Client: The residue that stands out at this site is a tyrosine on a helix, surrounded by charged side chains. The target is stage III sporulation protein AB from Jeotgalibacillus, and the binder is an antibody Fv.

Target: MFSFGAACIILSFTLEGMRRASLLIRRRQLLLECVRLCKWMEREAVDRRATISEMVTLQKERESLLSDFLTQIENEIAEKSFDQVWKETVSTHSTFSCLSKEDTKWVEKISHAFNHIQLESLEKELKFITSGLQSAYDNACDNEGKFVKIYRTLGFITGLIAVLLLI

Starting binder: VH: QVQLQQSGAELVKPGASVKLSCKASGYTFTSYYMNWVRQRPEQGLEWIGWINPNNGRTQYNEKFKGKATLTTDTSSSTAYMQLSRLTSEDSAVYFCARAYLVDPFDYWGQGTLVTVSA VL: DIVMTQSPATLSVTPGDRVSLSCRASQSVYDYLHWYQQKSHESPRLLIKYATTLVSGIPSRFSGSGSGSDFTLSINSVEPEDVGVYYCQNAYDAPYTFGAGTKLELK

Predicted complex (target, then binder):
Amino acid sequence: MFSFGAACIILSFTLEGMRRASLLIRRRQLLLECVRLCKWMEREAVDRRATISEMVTLQKERESLLSDFLTQIENEIAEKSFDQVWKETVSTHSTFSCLSKEDTKWVEKISHAFNHIQLESLEKELKFITSGLQSAYDNACDNEGKFVKIYRTLGFITGLIAVLLLI
Amino acid sequence: QVQLQQSGAELVKPGASVKLSCKASGYTFTSYYMNWVRQRPEQGLEWIGWINPNNGRTQYNEKFKGKATLTTDTSSSTAYMQLSRLTSEDSAVYFCARAYLVDPFDYWGQGTLVTVSA
Amino acid sequence: DIVMTQSPATLSVTPGDRVSLSCRASQSVYDYLHWYQQKSHESPRLLIKYATTLVSGIPSRFSGSGSGSDFTLSINSVEPEDVGVYYCQNAYDAPYTFGAGTKLELK
Repeated sequence: MFSFGAACIILSFTLEGMRRASLLIRRRQLLLECVRLCKWMEREAVDRRATISEMVTLQKERESLLSDFLTQIENEIAEKSFDQVWKETVSTHSTFSCLSKEDTKWVEKISHAFNHIQLESLEKELKFITSGLQSAYDNACDNEGKFVKIYRTLGFITGLIAVLLLI
Repeated sequence: QVQLQQSGAELVKPGASVKLSCKASGYTFTSYYMNWVRQRPEQGLEWIGWINPNNGRTQYNEKFKGKATLTTDTSSSTAYMQLSRLTSEDSAVYFCARAYLVDPFDYWGQGTLVTVSA
Repeated sequence: DIVMTQSPATLSVTPGDRVSLSCRASQSVYDYLHWYQQKSHESPRLLIKYATTLVSGIPSRFSGSGSGSDFTLSINSVEPEDVGVYYCQNAYDAPYTFGAGTKLELK
């Protein structure tokens, strides 16, 4: 009875540590895809004068971390403005659960850039957002390098300590 | 015309260090990451790491932490890789390769042969 | 580390053949997979980015397909200048590992 309970406690803390480590990896990967998307949208909107609908349609056919998110955007854009759909979906969609609030604000700004009438203003805003997302990506790489092993190890060790305190 | 010109071949003794260079031209050096790749005979390509010349941040393959150190000199548009404590296992061709932010490697240097021999 | 397994190791072909090169990842990499070509005594050249996107300036006889963990580089009609080694690269998770390569050679 006690040894089985001890094993469950250790397993629970170990799994939580592994979950936190996985979030760091997922954050980096998603920020990378967001940088790619923002950069791609700049080229399509500024150089090719692509519409928002054309860009979302082209991007959803890629199998990427953003596929489910972009499918939801495409489905809702006919009923609401792009800015409204984008911001609401970014704030609620499970794809972005691994991002910090600051990271999420950068992703939300992408749709605001398309409120600019002039292409020069649109281009400047998208370059600014890409730079912010790249900085977040660099930070995510650093955090992953520092903390992934620590979270995995601390989950197990914390579980051991918790068991010892109950005895 | 984007060009990455790497330094010439190196012949070094075990235990020594070497510093390889990759001089960039034809583009804005600080706008692109510089990646380094090792190619050993019969072992294919190995990613070593990247450096962002704009802020000096790096990411390394764990295998190369402590072996490779990436730096840049933005005034000369040159990326450097220092390899320390060389062994015969480090004999290879080393490439630099450019990436626009997080894009794949679109332009490569010609490679630098490093030979570690007693 | 994500292991990239390429097959076959060597593929002997006749000009005009349609060929397919396989790359398998040890875990899902979604579409974060790139293909490079390396000819004898040259640096690698980017062919396909993000599994399926043909790079500007690369002949249309090259195409990429797949997602997740199974990927294929196809050459619709092999030409003599296509001889070389083809590498796939994981771009999903560091380290950004390459496969061992597939050597394409003429019979």

Consultant: Every structure and binding effect I describe is computed, and none is measured. Binder residues carry HC or LC for heavy or light chain, numbered sequentially along each; unlabelled residues are the target's. Each variant is built on the baseline, the best design so far.

Client: LC Asp93 forms a salt bridge with Arg28 but lies near the like-charged Glu144. Does LC aspartate 93 to tryptophan leave binding intact?

Consultant: No, it is predicted to impair binding, and no reliable pose emerges. Losing the salt bridge probably outweighs any relief from repulsion.

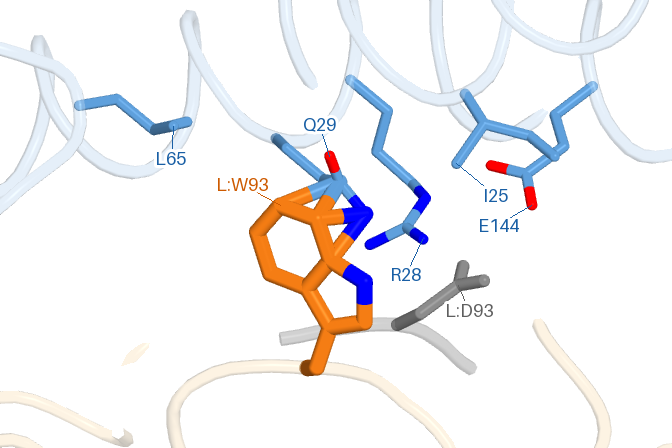
LC aspartate 93 to tryptophan near Arg28 and Glu144, with the old side chain gray, the new one orange and target residues blue. Dashes in these pictures mark polar contacts in a single prediction; only those that persist from model to model count as bonds in the text.

Client: HC Tyr33 rests on Tyr137 and hydrogen-bonds to Asp138. Any penalty from HC tyrosine 33 to tryptophan, plus LC aspartate 93 to asparagine at the Arg28 bridge?

Consultant: Yes, a predicted penalty, with the binder's placement uncertain. One edit removes a hydroxyl and the other a charge, so either could be responsible.

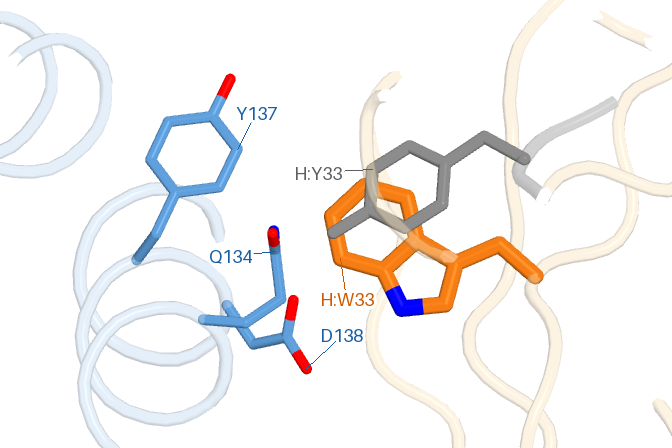
HC tyrosine 33 to tryptophan, with Gln134, Tyr137 and Asp138.

Client: HC Gln59 touches Cys141. Is HC glutamine 59 to isoleucine a gain or a loss, paired with HC tyrosine 33 to isoleucine beside Tyr137 and Asp138?

Consultant: Seemingly a loss, as modelled, and no convincing complex forms. Isoleucine's side chain cannot hydrogen-bond to Asp138, which may matter, but the edits cannot be separated.

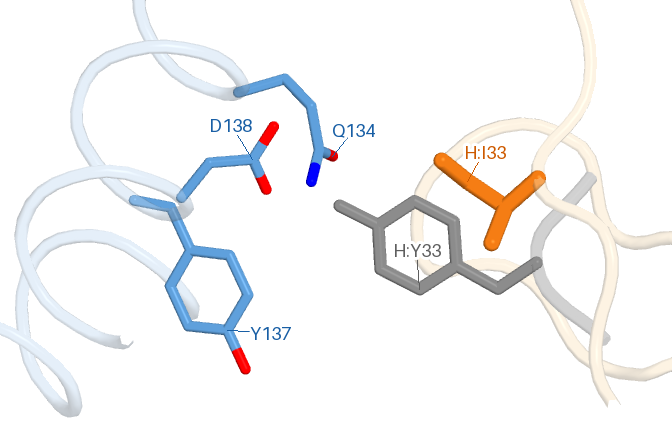
HC tyrosine 33 to isoleucine, with Gln134, Tyr137 and Asp138.

Client: LC Tyr92 lies against Gln29 and Leu65. Is LC tyrosine 92 to phenylalanine likely to make the binder stickier?

Consultant: No, it is expected to be less sticky, and its pose is unresolved. Only a hydroxyl goes, and the contacts don't explain the cost.

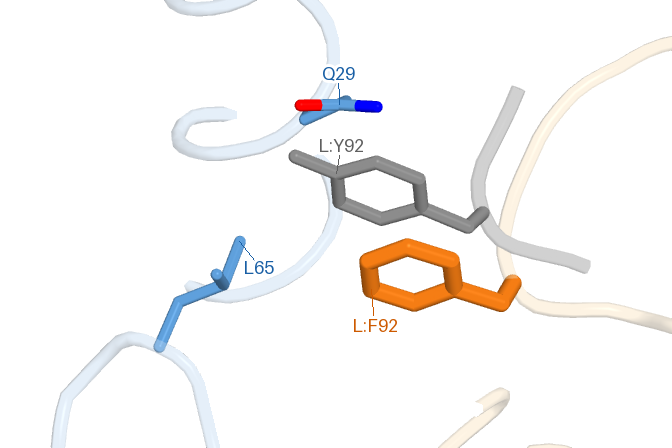
LC tyrosine 92 to phenylalanine, with Gln29 and Leu65.

Client: LC Tyr96 hydrogen-bonds to Tyr137. Does LC tyrosine 96 to serine give the better binder?

Consultant: Yes, predicted far better, and it becomes the baseline. The serine has no consistent target contact, but LC Asp31 gains a salt bridge to Arg36, LC Tyr32 meets Leu32, and HC Tyr33 presses on Asp138. HC Asn52 and HC Asn55 lose their bonds to Asp138, and HC Trp50 leaves Cys141. Removing the bulky ring perhaps lets neighboring loops settle better.

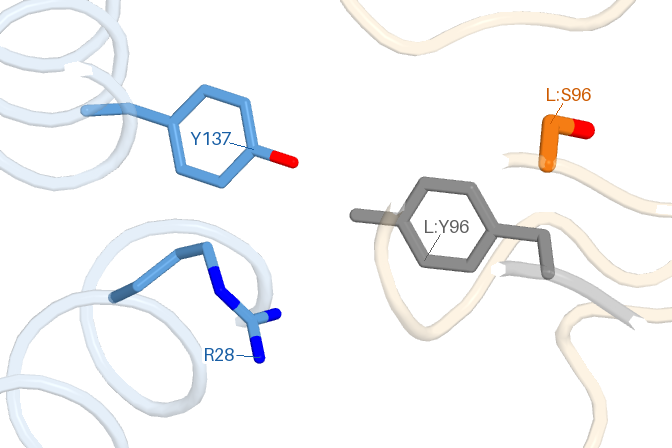
LC tyrosine 96 to serine, with Arg28 and Tyr137.

Client: LC Tyr30 now sits against Glu63 and Ser64. Does binding survive LC tyrosine 30 to glutamine?

Consultant: No, the prediction is severe impairment, without a dependable pose. In this arrangement, the flat ring may support the target's loop better than a flexible amide does.

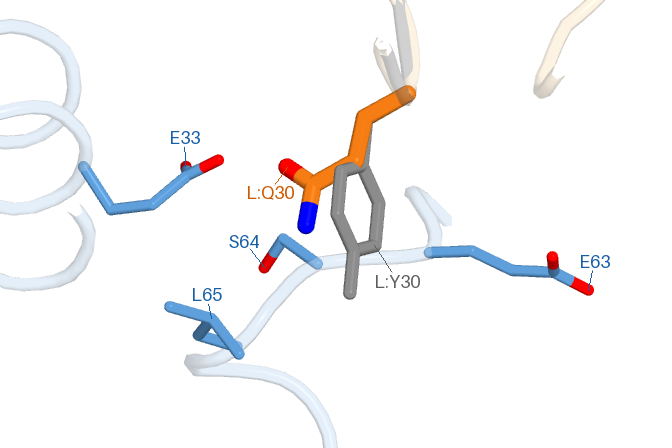
LC tyrosine 30 to glutamine, overlaid on the baseline pose, with Glu33, Glu63 and Ser64.

Client: LC Asp31 pairs with Arg36 and Arg62, and LC Asp93 with Arg28. Any penalty from LC aspartate 31 to glycine with LC aspartate 93 to asparagine?

Consultant: Yes, a large computed penalty. The glycine makes no lasting contact, and the asparagine only grazes Arg28. New hydrogen bonds form to Gln134 and Gln29, but apparently cannot replace the charge pairing with this arginine-rich surface.

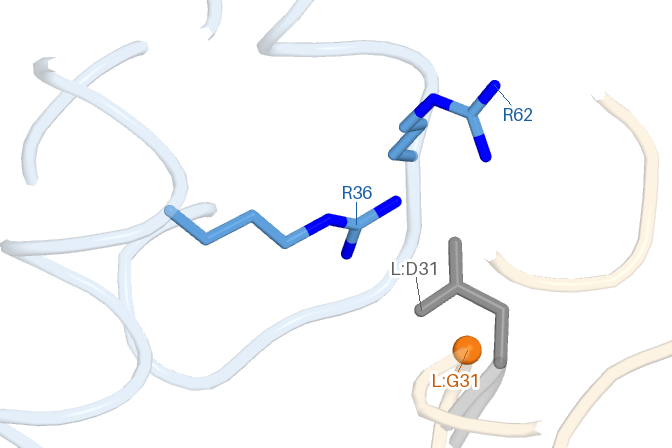
LC aspartate 31 to glycine, with Arg36 and Arg62.

Client: LC Tyr32 touches Leu32, Glu33 and Arg36, hydrogen-bonding to Glu33, while LC Tyr50 leans on Arg36. Gain or loss from LC tyrosine 32 to tryptophan with LC tyrosine 50 to tryptophan?

Consultant: Seemingly a heavy loss in the prediction. The binder shifts, putting LC Trp32 against Arg36 and Lys39, and LC Trp50 against Lys39 and Arg43. The Glu33 bond disappears, as do heavy-chain contacts with Asp138 and Cys141. Together, the larger rings may push the binder out of register.

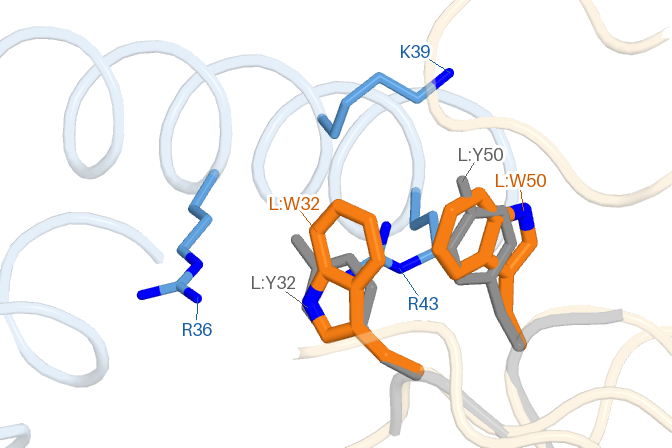
LC tyrosine 32 to tryptophan and LC tyrosine 50 to tryptophan, with Arg36, Lys39 and Arg43, the old binder overlaid on the new pose.

Client: At the bridges to Arg36 and Arg62, is LC aspartate 31 to lysine likely to make it stickier?

Consultant: No, it is expected to be much less sticky, with no settled placement. A positive side chain facing those arginines presumably turns attraction into repulsion.

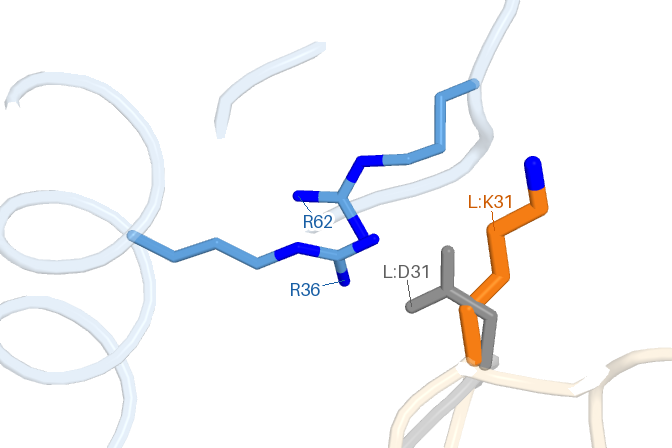
LC aspartate 31 to lysine, overlaid on the baseline pose, with Arg36 and Arg62.

Client: HC Tyr100 rests on Lys39. LC Tyr92 touches Gln29 and Leu32, with a backbone hydrogen bond to Arg28. Does HC tyrosine 100 to tryptophan with LC tyrosine 92 to histidine make the better binder?

Consultant: No, predicted far worse, and the pose is doubtful. One ring grows while the other shrinks and becomes more polar; either could spoil the fit.

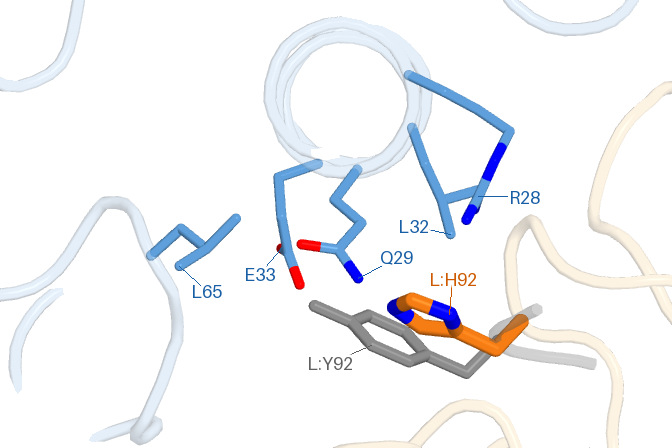
LC tyrosine 92 to histidine, overlaid on the baseline pose, with Arg28, Gln29 and Leu32.

Client: HC Arg57 only brushes Asp138, Asn139 and Asp142. Does HC arginine 57 to phenylalanine leave binding intact, alongside HC tyrosine 100 to asparagine at the Lys39 contact?

Consultant: Yes, and it improves predicted binding, so both edits enter the baseline. The pose shifts: HC Phe57 lies against all three residues, and HC Asn100 meets Gln134. HC Trp50 reaches Tyr137 and HC Asn52 regains Asp138, though HC Val102 leaves Leu32 and Val35. A rigid ring may cover this helix better than a mobile arginine, but neither edit can take sole credit.

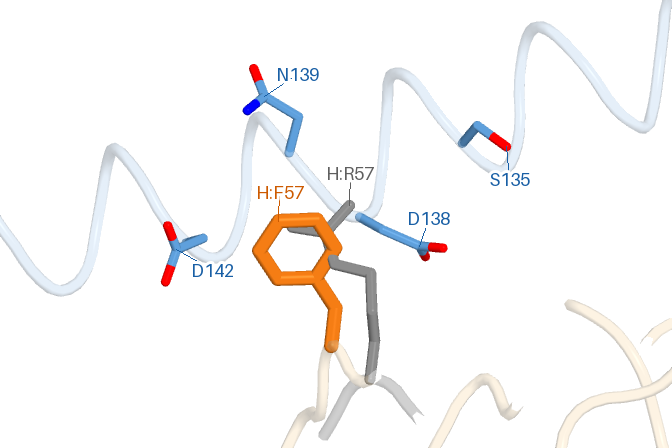
HC arginine 57 to phenylalanine, with Asp138, Asn139 and Asp142.

Client: HC Tyr33 now hydrogen-bonds to Asp138 and the backbone of Gln134. HC Leu101 nestles among Leu32, Val35, Gln134 and Tyr137. Any penalty from HC tyrosine 33 to aspartate with HC leucine 101 to phenylalanine?

Consultant: Yes, a steep predicted penalty, and no trustworthy pose. The aspartate could repel Asp138, and the phenylalanine could crowd the leucine's niche.

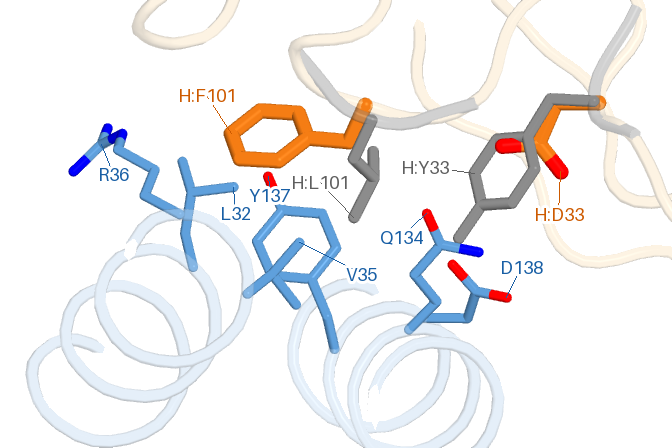
HC tyrosine 33 to aspartate and HC leucine 101 to phenylalanine, overlaid on the baseline pose, with Leu32, Val35, Tyr137 and Asp138.

Client: LC Asp93 now just skims Arg28, Leu32 and Arg36. Gain or loss from LC aspartate 93 to arginine, with HC tyrosine 33 to glutamine beside Gln134 and Asp138?

Consultant: Seemingly a large loss, as computed, with placement again unclear. The added arginine may be repelled by the target's arginines, and glutamine may not replace the tyrosine's contacts.

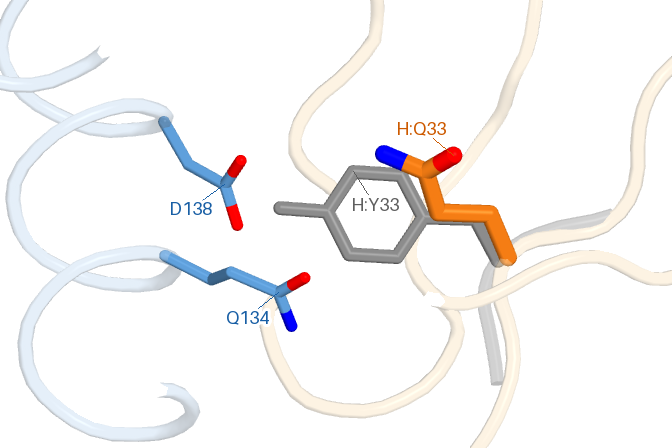
HC tyrosine 33 to glutamine, overlaid on the baseline pose, with Gln134 and Asp138.

Client: Besides filling its niche, HC Leu101 makes backbone hydrogen bonds to Lys39 and Gln134. Is HC leucine 101 to valine likely to be stickier?

Consultant: No, it is modelled as less sticky. Valine keeps Val35, Gln134 and Tyr137 but loses Leu32 and the Lys39 bond. HC Trp50 also leaves Tyr137, although LC Asp93 gains a bridge to Arg36. Valine is probably too short to fill the space.

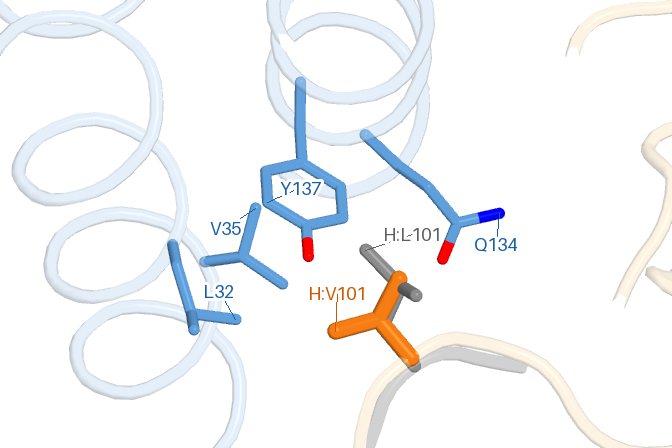
HC leucine 101 to valine, with Leu32, Val35, Gln134 and Tyr137.

Client: LC Tyr30 now touches Arg62 and hydrogen-bonds to the backbone of Glu63, while HC Tyr33 still holds Gln134 and Asp138. Does HC tyrosine 33 to arginine with LC tyrosine 30 to glutamine give the better binder?

Consultant: Yes, predicted better, and both edits are kept. HC Arg33 forms a salt bridge with Asp138, and LC Gln30 hydrogen-bonds to Glu33. LC Tyr32 gains Arg43, while HC Leu101 gives up Val35. The same glutamine edit fared badly alone on an earlier baseline, so its value may depend on the pose, or the arginine may compensate for it.

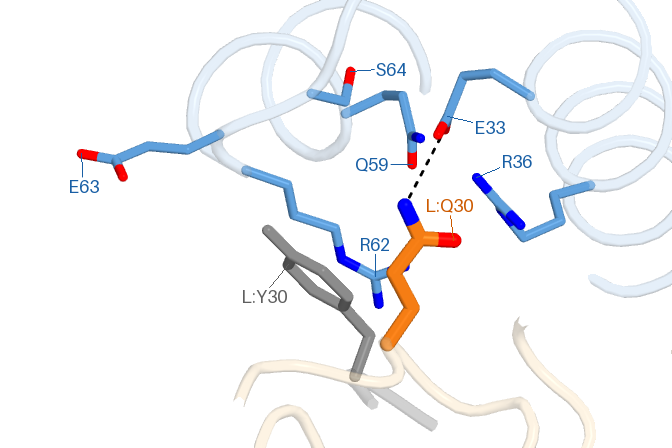
LC tyrosine 30 to glutamine, with Glu33, Arg62 and Glu63.

Client: Which design is best overall?

Consultant: That last variant, predicted to bind far better than the start, with a confidently modelled interface. It carries HC Arg33, HC Phe57, HC Asn100, LC Gln30 and LC Ser96.

Final binder: VH: QVQLQQSGAELVKPGASVKLSCKASGYTFTSYRMNWVRQRPEQGLEWIGWINPNNGFTQYNEKFKGKATLTTDTSSSTAYMQLSRLTSEDSAVYFCARANLVDPFDYWGQGTLVTVSA VL: DIVMTQSPATLSVTPGDRVSLSCRASQSVQDYLHWYQQKSHESPRLLIKYATTLVSGIPSRFSGSGSGSDFTLSINSVEPEDVGVYYCQNAYDAPSTFGAGTKLELK

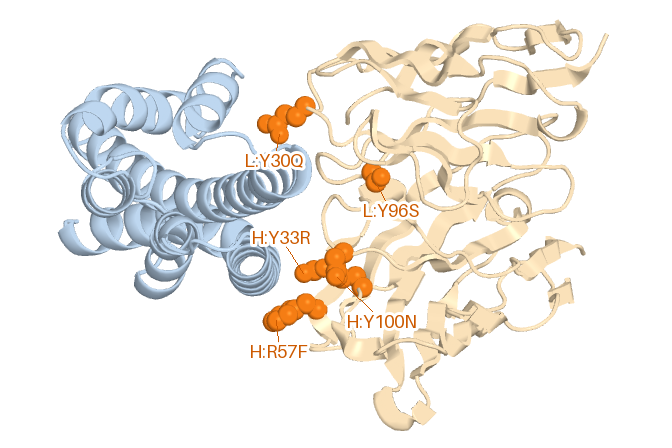
The final complex, with the target pale blue, the binder pale orange and side chains that differ from the start as orange spheres.

Client: What does this target want from a binder?

Consultant: The predictions favor matching its charges patch by patch. Asp138 takes a salt bridge from HC Arg33 and hydrogen bonds from HC Asn52 and HC Asn55, with the rings of HC Trp50 and HC Phe57 alongside. The basic face suits acids: HC Asp103 pairs with Lys39, and LC Asp31 with Arg43 in the final pose.

They also favor a medium-sized hydrophobic side chain, HC Leu101, among Leu32, Gln134 and Tyr137, tyrosines at LC 32 and LC 92 against Arg36, and a small residue at LC 96. They disfavor removing or reversing the charges at LC 31 and LC 93, shortening HC Leu101, and enlarging LC Tyr32 and LC Tyr50 together. Preferences drawn from paired edits remain the least certain.